Fitting a small helical binder to a TetR-like domain

A protein surface rich in aromatic and aliphatic side chains, with polar groups scattered among them, poses a double problem. A binder has to cover the greasy parts closely while finding partners for the polar groups it takes away from water. The surface here belongs to a TetR-like C-terminal domain-containing protein from an unclassified Clostridium, and the sequence may be just one domain of it. All structures and binding outcomes below are computed predictions, not laboratory measurements.

The target sequence: MAEVNSFNDPSKCQDSFINLCRYLHKNRSFYLSCFQYVGQNSLRDYLQNFYYELIRMNLSVQYSEAGIRLSSDELNLMARMEAYSYVGIVFDWVRDGMNNDYGRYFDHLASIRKIEMSYNKMTEKSMMQNH

The starting minibinder, 79 residues long: MLPSVKEILKKGKGMNKKEFEEFKEELLENSRKQIVEIAKKKGVDVKQYVKMYDQIDRFGLEEIEKLKEEIEEEEEEEE

The predicted pose of the binder on its target:
């Protein structure tokens, strides 16, 4: 019950990107044609903003539940960078014909998020004492 | 184009499934109108341009609905 409703799990955002890839692949003849014809910049910007907001909310919950303070500027920057990375991987995957295994790239990004969280926990330790 | 995720969640807060389906259709209709105008200005195939963005909009609204349900379920448990 509680596990189903936890938004602090970083895999929730990754699941949405996996769902996006599955959706694009299910309609791949259309999207492969469209990417050559319609121009990608508006769609890329749209997805980056959509996922930026989703990731920002997920990170905010995750850090709050871990008790790690993060400034609004740091949170926004981390979320934007992660959104750029995932969307870039998706668009490269589409460009290459949707044949590559995107899962390894997503797993690497999840590892990077874990490393960032460990770093931010250590950096907070060097600040004021816990009360 | 759809409003931001934040605006959709704010306006859709408390809606049941039927109400949210009607809200989604309204958002999709408004988005299609904007996409048509953008396609005409760019001189691209209007039908294909609209189809691409309408499909992505529908995907995005499904993801937002999942998030809405998770948020509201957590709020009910806290109450």
């Amino acid at each position: 019950m509680a596990e189903v409703n936890s938004f602090n799990d970083p895999s929730k955002c990754q699941d949405s990107f996996i769902n996006l890839c599955r959706y694009l692949h299910k309609n791949r003849s259309f999207y492969l044609s469209c990417f050559q014809y319609v121009g990608q910049n508006s769609l890329r910007d749209y997805l980056q903003n959509f996922y930026y907001e989703l990731i920002r909310m997920n990170l905010s919950v995750q850090y709050s539940e871990a008790g790690i303070r993060l400034s609004s500027d740091e949170l926004n920057l981390m979320a934007r960078m992660e959104a750029y990375s995932y969307v870039g991987i998706v668009f490269d995957w589409v460009r290459d014909g949707m044949n590559n295994d995107y899962g390894r790239y997503f797993d690497h990004l999840a590892s990077i998020r874990k490393i960032e969280m460990s770093y931010n926990k250590m950096t907070e330790k060097s600040m004021m004492q816990n009360h | 184009m759809l409003p931001s995720v934040k605006e959709i969640l704010k306006k859709g807060k408390g809606m049941n499934k039927k109400e949210f389906e009607e809200f989604k259709e309204e958002l999709l209709e408004n988005s299609r109108k904007q996409i048509v105008e953008i396609a005409k200005k760019k001189g691209v195939d209007v039908k294909q341009y609209v189809k691409m963005y309408d499909q992505i909009d529908r995907f995005g609204l499904e993801e937002i609905e999942k998030l809405k349900e998770e948020i509201e379920e957590e709020e009910e448990e806290e109450e």

The binder meets the target mainly through its third helix, with help from its first. Every substitution is made in the binder. Each design is built on, and compared with, the best so far, called the parent sequence.

The first design changes Leu67 to Phe, in the third helix, where the leucine rests against target Phe7 and Met57. It ranks better and becomes the parent sequence. The ring lies on target Leu54 instead, and binder Tyr53 gains a hydrogen bond to target Ser42. Either change could contribute, so extra bulk need not be the explanation.

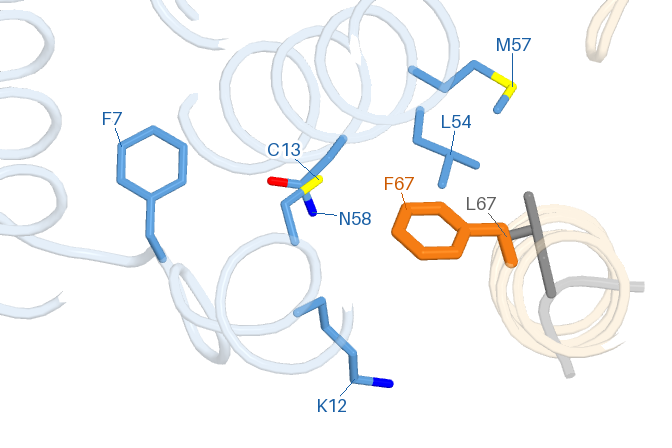
Leu67 to Phe near target Phe7, Leu54 and Met57, with the old side chain gray, the new one orange and target residues blue. Each close-up shows one of several predicted models, with close polar atoms joined by dashes; a bond that most other predictions lack is treated as absent in the text.

Next come Glu63 to Ile and Ile71 to Leu. The glutamate hydrogen-bonds to target Ser16 and leans on Phe50, while Ile71 has no consistent partner. This design ranks far lower, and the model cannot place the binder reliably. Losing the bond to Ser16 is a plausible cause, though the substitutions are not separated.

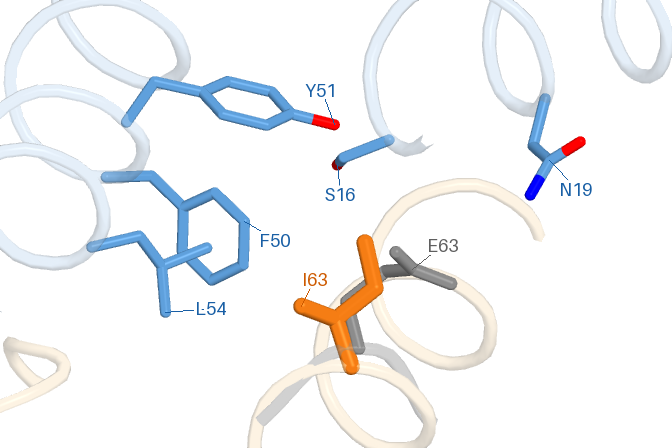
Glu63 to Ile, with target Ser16, Phe50 and Tyr51.

Gln48 to Met is paired with Glu74 to Leu, at opposite ends of the third helix. The glutamine grazes target Phe30, and the glutamate sits near the like charge of target Glu65. Predicted affinity is much higher, and both are carried forward. Met48 settles on target Cys34 and Tyr37, while Leu74 brushes Val61 and Glu65. Added nonpolar contact and relief of repulsion probably help, in unknown shares.

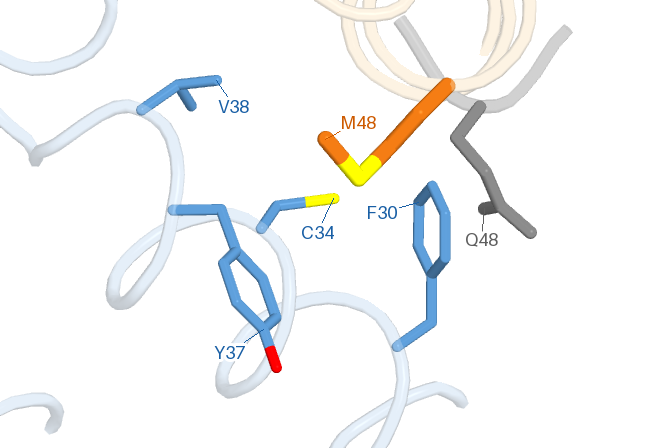
Gln48 to Met, with target Phe30, Cys34 and Tyr37.

Another design takes Ile56 to Thr and Leu74 to Gln. Ile56 nestles among target Tyr31, Leu43 and Tyr46, whereas Leu74 makes only light contact with Val61 and Glu65. The modelled interface deteriorates. Thr56 hydrogen-bonds to Tyr31, but binder Gln55 loses its own bond to that residue, and Gln74 scarcely reaches the target. Both substitutions give up nonpolar surface, which may be the cost.

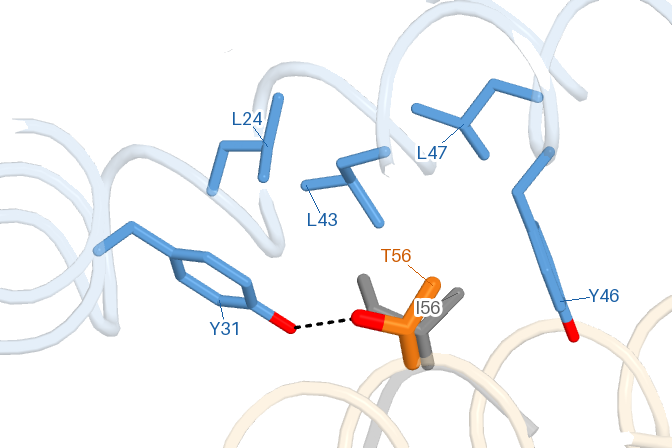
Ile56 to Thr, with target Tyr31, Leu43 and Tyr46.

Gly60 to Tyr puts a ring in the middle of the third helix, where glycine only skims target Phe50. The design ranks far worse. The tyrosine does contact Phe50, and the backbone of binder Leu2 gains a hydrogen bond to target Tyr46, so the contacts do not explain the drop. The ring may be too large for the space between the helices.

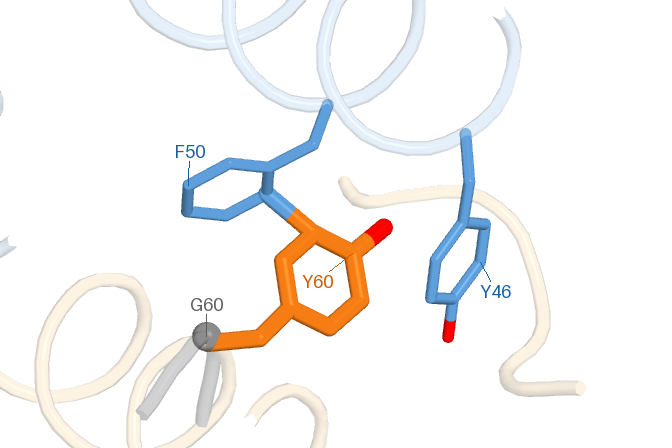
Gly60 to Tyr, with target Tyr46 and Phe50.

In the binder's N-terminal loop, Leu2 to Gln replaces a residue in glancing contact with target Tyr46. Predicted affinity is lower. The glutamine is just as marginal, but neighbouring binder Met1 no longer rests on Tyr46. Perhaps the leucine helps hold this loose end against the ring.

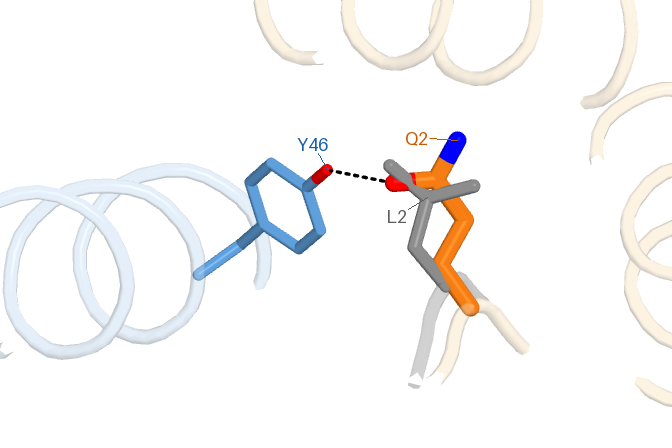
Leu2 to Gln, with target Tyr46.

Gln55 to Ile and Phe59 to Trp alter successive turns of the third helix. Gln55 hydrogen-bonds to target Tyr31 and has a backbone hydrogen bond with Tyr23, while Phe59 lies against Asn19, Leu20 and Tyr23. The pair ranks worse. Ile55 touches target Tyr23, Asn27, Phe30 and Tyr31 without those bonds. Trp59 reaches further, to Phe50 and Tyr51, and bonds to the Ser16 backbone. Broader contact may not repay the loss of the glutamine's polar pairings.

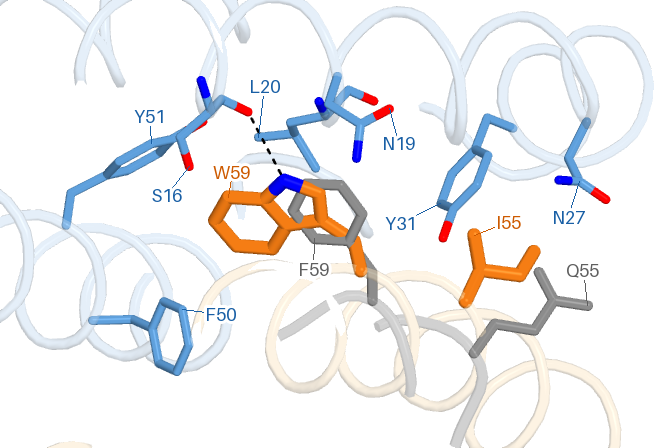
Phe59 to Trp and Gln55 to Ile, with target Ser16, Leu20, Asn27, Tyr31 and Tyr51.

Val5 to Ile, in the first helix, comes with Glu63 to Gly. The valine sits against target Phe50, Glu53 and Met57, with a backbone hydrogen bond to Glu53, and the glutamate bonds to Ser16. The design ranks much lower, with no dependable binding arrangement. Glycine removes that bond to Ser16 and tends to loosen helices, although crowding by Ile5 cannot be excluded.

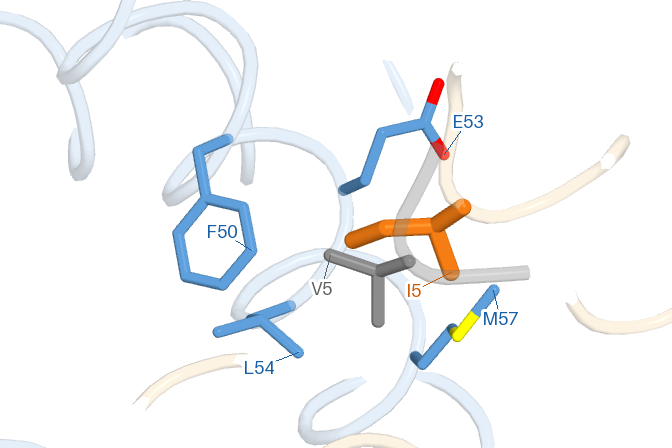
Val5 to Ile, with target Phe50, Glu53 and Met57.

Glu63 to Asp keeps the charge but shortens the side chain that bonds to target Ser16. Predicted affinity is lower. The aspartate still bonds to Ser16, adds a bond to Tyr51 and touches Leu54, yet binder Gln55 loses its bonds to target Tyr23 and Tyr31. A shorter reach may pull the helix out of position, trading a local gain for a distant loss.

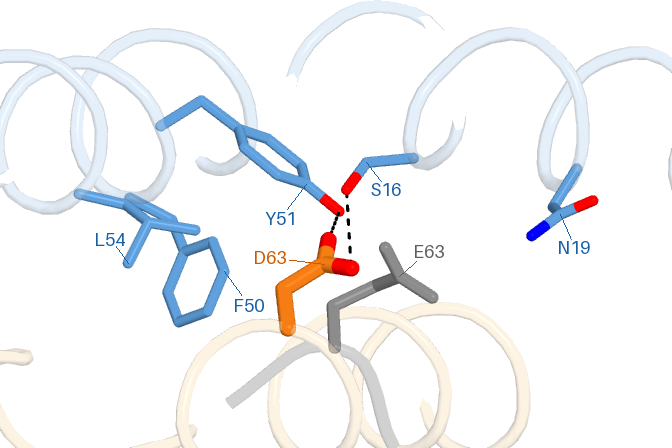
Glu63 to Asp, with target Ser16, Tyr51 and Leu54.

Val5 to Thr is combined with Gln55 to Ile, altering the valine's contact with target Phe50, Glu53 and Met57 and the glutamine's with Tyr23 and Tyr31. This ranks below the parent sequence. Thr5 adds a hydrogen bond to Glu53 but leaves Phe50, and Ile55 again offers packing in place of hydrogen bonds. The result fits a polar preference at position 55 without isolating it.

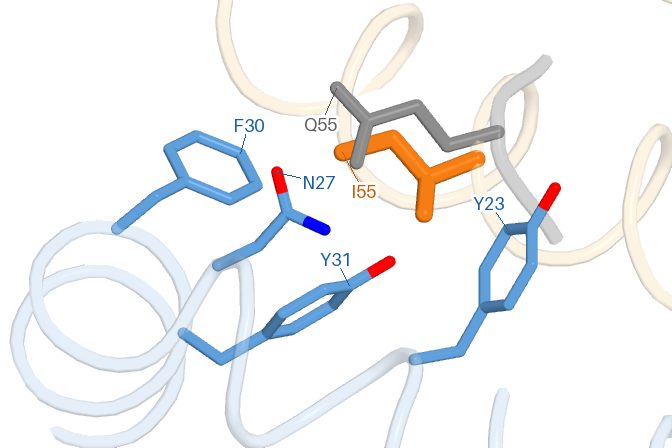
Gln55 to Ile, with target Tyr23, Asn27, Phe30 and Tyr31.

Met52 to Lys changes a third-helix residue seated among target Phe30, Tyr31 and Cys34. The modelled interface deteriorates sharply. Lysine still touches Phe30 and Cys34, reaches Leu43 and makes a backbone hydrogen bond with Tyr31. The likely trouble is its charge, which is costly to strip of water in a nonpolar patch with no acidic partner.

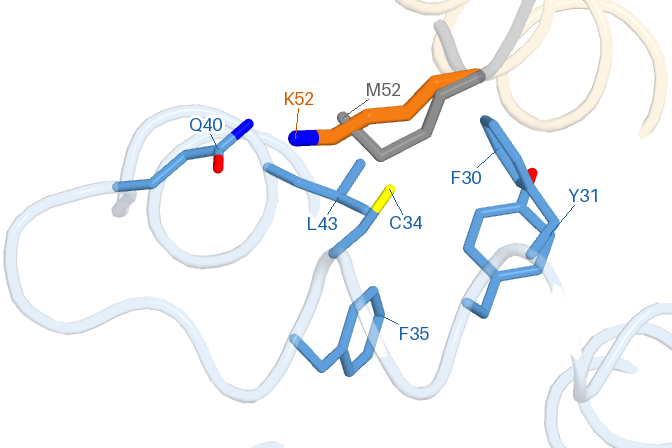
Met52 to Lys, with target Phe30, Tyr31, Cys34 and Leu43.

Tyr53 to Ile and Phe59 to Leu swap aromatic residues for aliphatic ones. Binder Tyr53 hydrogen-bonds to target Ser42 and the Leu43 backbone while lying on Leu43 and Tyr46, and Phe59 covers Asn19, Leu20 and Tyr23. The design ranks far worse, and its placement on the target is uncertain. Isoleucine has no hydroxyl for those bonds and leucine offers less surface, so either might be responsible.

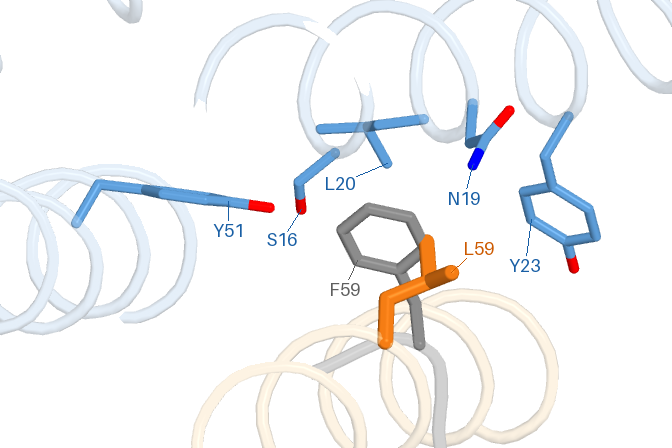
Phe59 to Leu, with target Asn19, Leu20 and Tyr23.

Gly60 to Ala adds a methyl group where the binder passes lightly over target Phe50. The modelled interface improves, and this becomes the parent sequence. Ala60 rests on Phe50, binder Glu63 packs against target Ser16 and Phe50, and binder Gln55 gains a bond to target Asn27. Alanine probably fills a gap too small for tyrosine, and it also favors a helix more than glycine does.

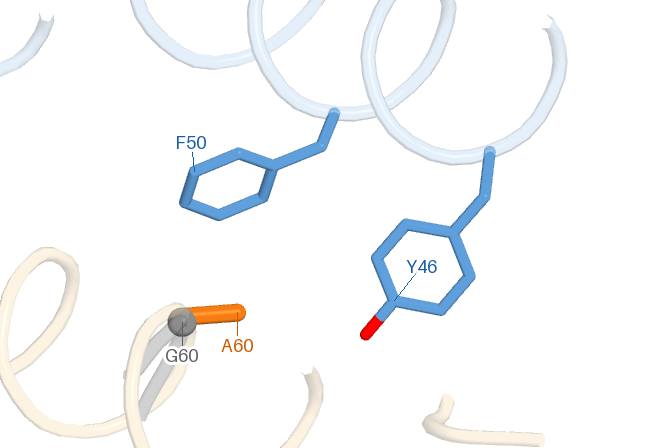
Gly60 to Ala, with target Tyr46 and Phe50.

Ser4 to Tyr and Val44 to Ile both fall in binder loops. The serine grazes target Glu53, and the valine contacts Val38. The ranking is essentially unchanged, so the parent sequence stays. Tyr4 lies on Glu53 and Ile44 extends to Tyr37, but binder Gln55 loses its bond to target Asn27. Small gains and losses may cancel.

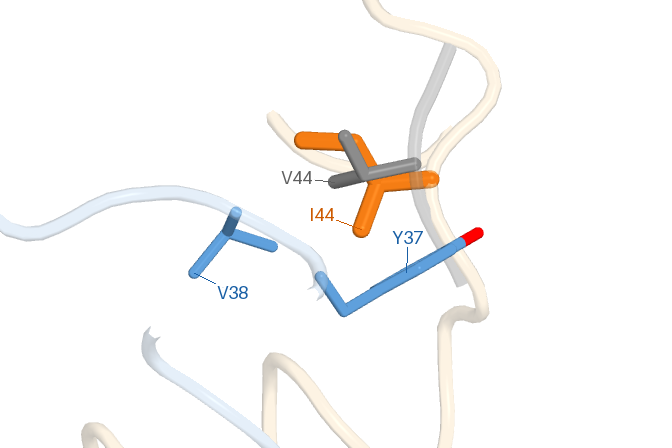
Val44 to Ile, with target Tyr37 and Val38.

Asp45 to Asn, in the loop before the third helix, accompanies Phe59 to Ser. The aspartate touches target Tyr37 and has a backbone hydrogen bond with it, while Phe59 spans Asn19, Leu20 and Tyr23. Predicted affinity is much lower. Asn45 makes no lasting contact, Ser59 retains only Tyr23, and binder Tyr53 and Gln55 both lose hydrogen bonds. Uncovering Leu20 and releasing Tyr37 could each be costly.

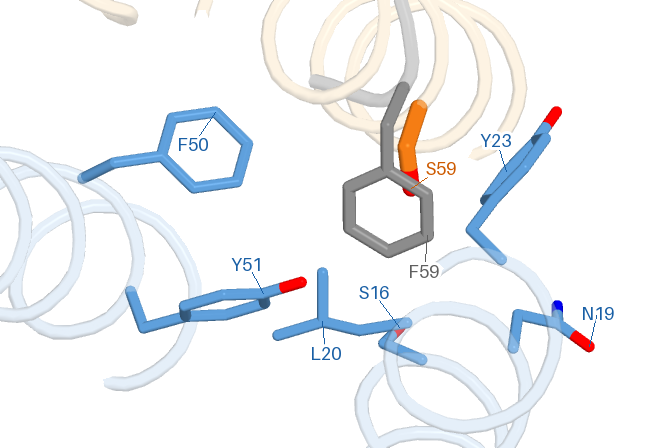
Phe59 to Ser, with target Asn19, Leu20 and Tyr23.

Phe67 to Ala removes a ring that in this parent sequence touches target Lys12, Cys13, Leu54 and Asn58. The design ranks about the same and is not adopted. Ala67 and binder Glu70 now both contact target Phe7, which may compensate. The ring thus seems dispensable here, and its earlier advantage over leucine is hard to attribute to size.

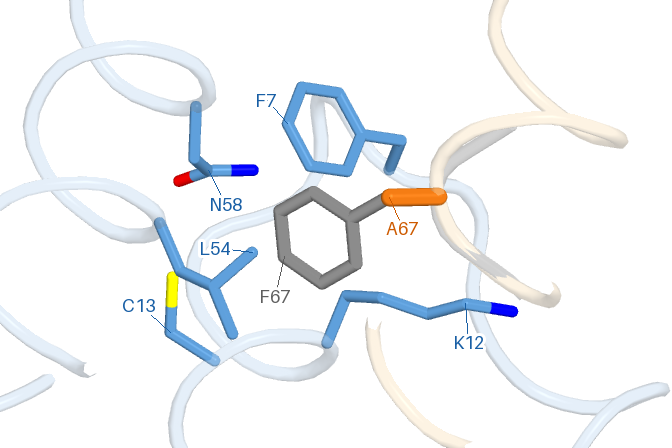
Phe67 to Ala, with target Phe7, Lys12, Cys13, Leu54 and Asn58.

Glu63 to Asn is joined by Lys66 to Ile. The glutamate bonds to target Ser16 and packs against it and Phe50, while the lysine skims Lys12 and Asn19. This design ranks lower. Asn63 keeps the Ser16 bond and the Phe50 contact, Ile66 just brushes Lys12, and binder Gln55 loses its bond to target Asn27. As with aspartate, a shorter side chain at 63 may shift the helix, though Ile66 could share the blame.

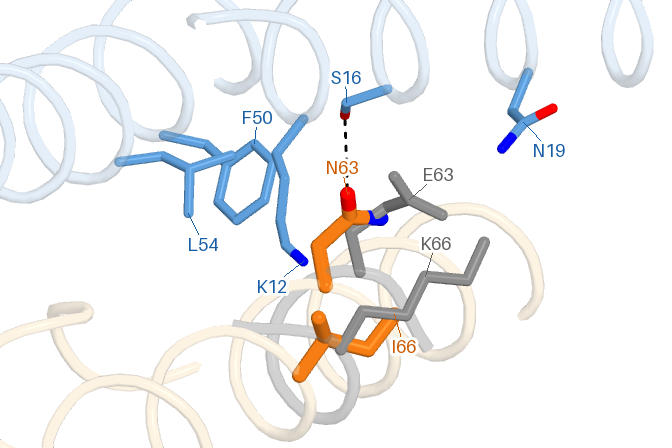
Glu63 to Asn and Lys66 to Ile, with target Lys12, Ser16, Asn19 and Phe50.

Ile71 to Val trims a third-helix residue that hardly reaches target Met57. Predicted affinity holds about level, and the parent sequence is kept. Valine has no regular target partner, suggesting that this position contributes little.

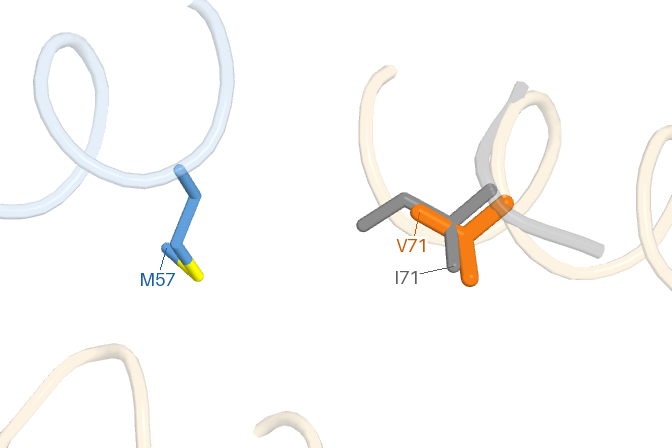
Ile71 to Val, with target Met57.

Asp45 to Ile changes the loop residue that holds target Tyr37 through packing and a backbone hydrogen bond. The design ranks far worse. Isoleucine still touches Tyr37, but the bond is gone, as is the one from binder Gln55 to target Asn27. Aspartate may set the loop's shape at the start of the helix, a role that asparagine also seems not to fill.

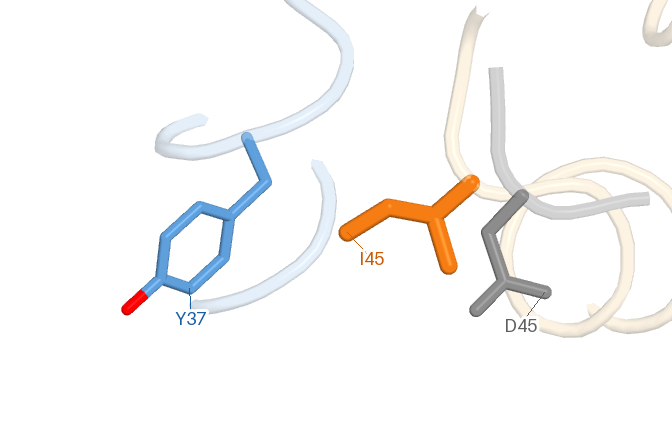
Asp45 to Ile, with target Tyr37.

The best design overall carries Gln48 to Met, Gly60 to Ala, Leu67 to Phe and Glu74 to Leu. It ranks far better than the start, and its interface is predicted with confidence.

Its sequence: MLPSVKEILKKGKGMNKKEFEEFKEELLENSRKQIVEIAKKKGVDVKMYVKMYDQIDRFALEEIEKFKEEIEELEEEEE

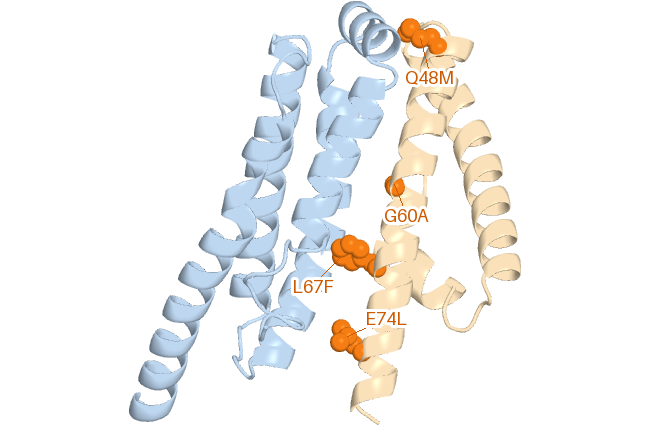
The final complex, with the target pale blue, the binder pale orange and side chains that differ from the start as orange spheres.

Against this target, the predictions favor a long helix with a closely fitted nonpolar face. Binder Met48 and Met52 cover the patch formed by target Phe30, Tyr31, Cys34 and Tyr37. Binder Ile56 sits among target Tyr31, Leu43 and Tyr46, and binder Phe59 lies over target Leu20 and Tyr23. Opposite target Phe50, position 60 does best with a small alanine, with binder Val5 and Ile64 nearby. A neutral, nonpolar residue appears to suit position 74, near target Val61 and Glu65, while positions 67 and 71 tolerate smaller side chains.

The favored polar residues have specific partners: binder Asp45 with target Tyr37, binder Tyr53 with target Ser42 and Leu43, binder Gln55 with target Tyr23, Asn27 and Tyr31, and binder Glu63 with target Ser16. The evidence for positions 5, 48, 53, 55, 56, 59 and 74 comes from paired substitutions and is less certain.

The predictions disfavor a positive charge at 52, a large ring at 60, a shorter side chain at 63, glutamine at 2 and isoleucine at 45. An added contact is not enough to raise predicted affinity, so check what each substitution costs along the rest of the helix.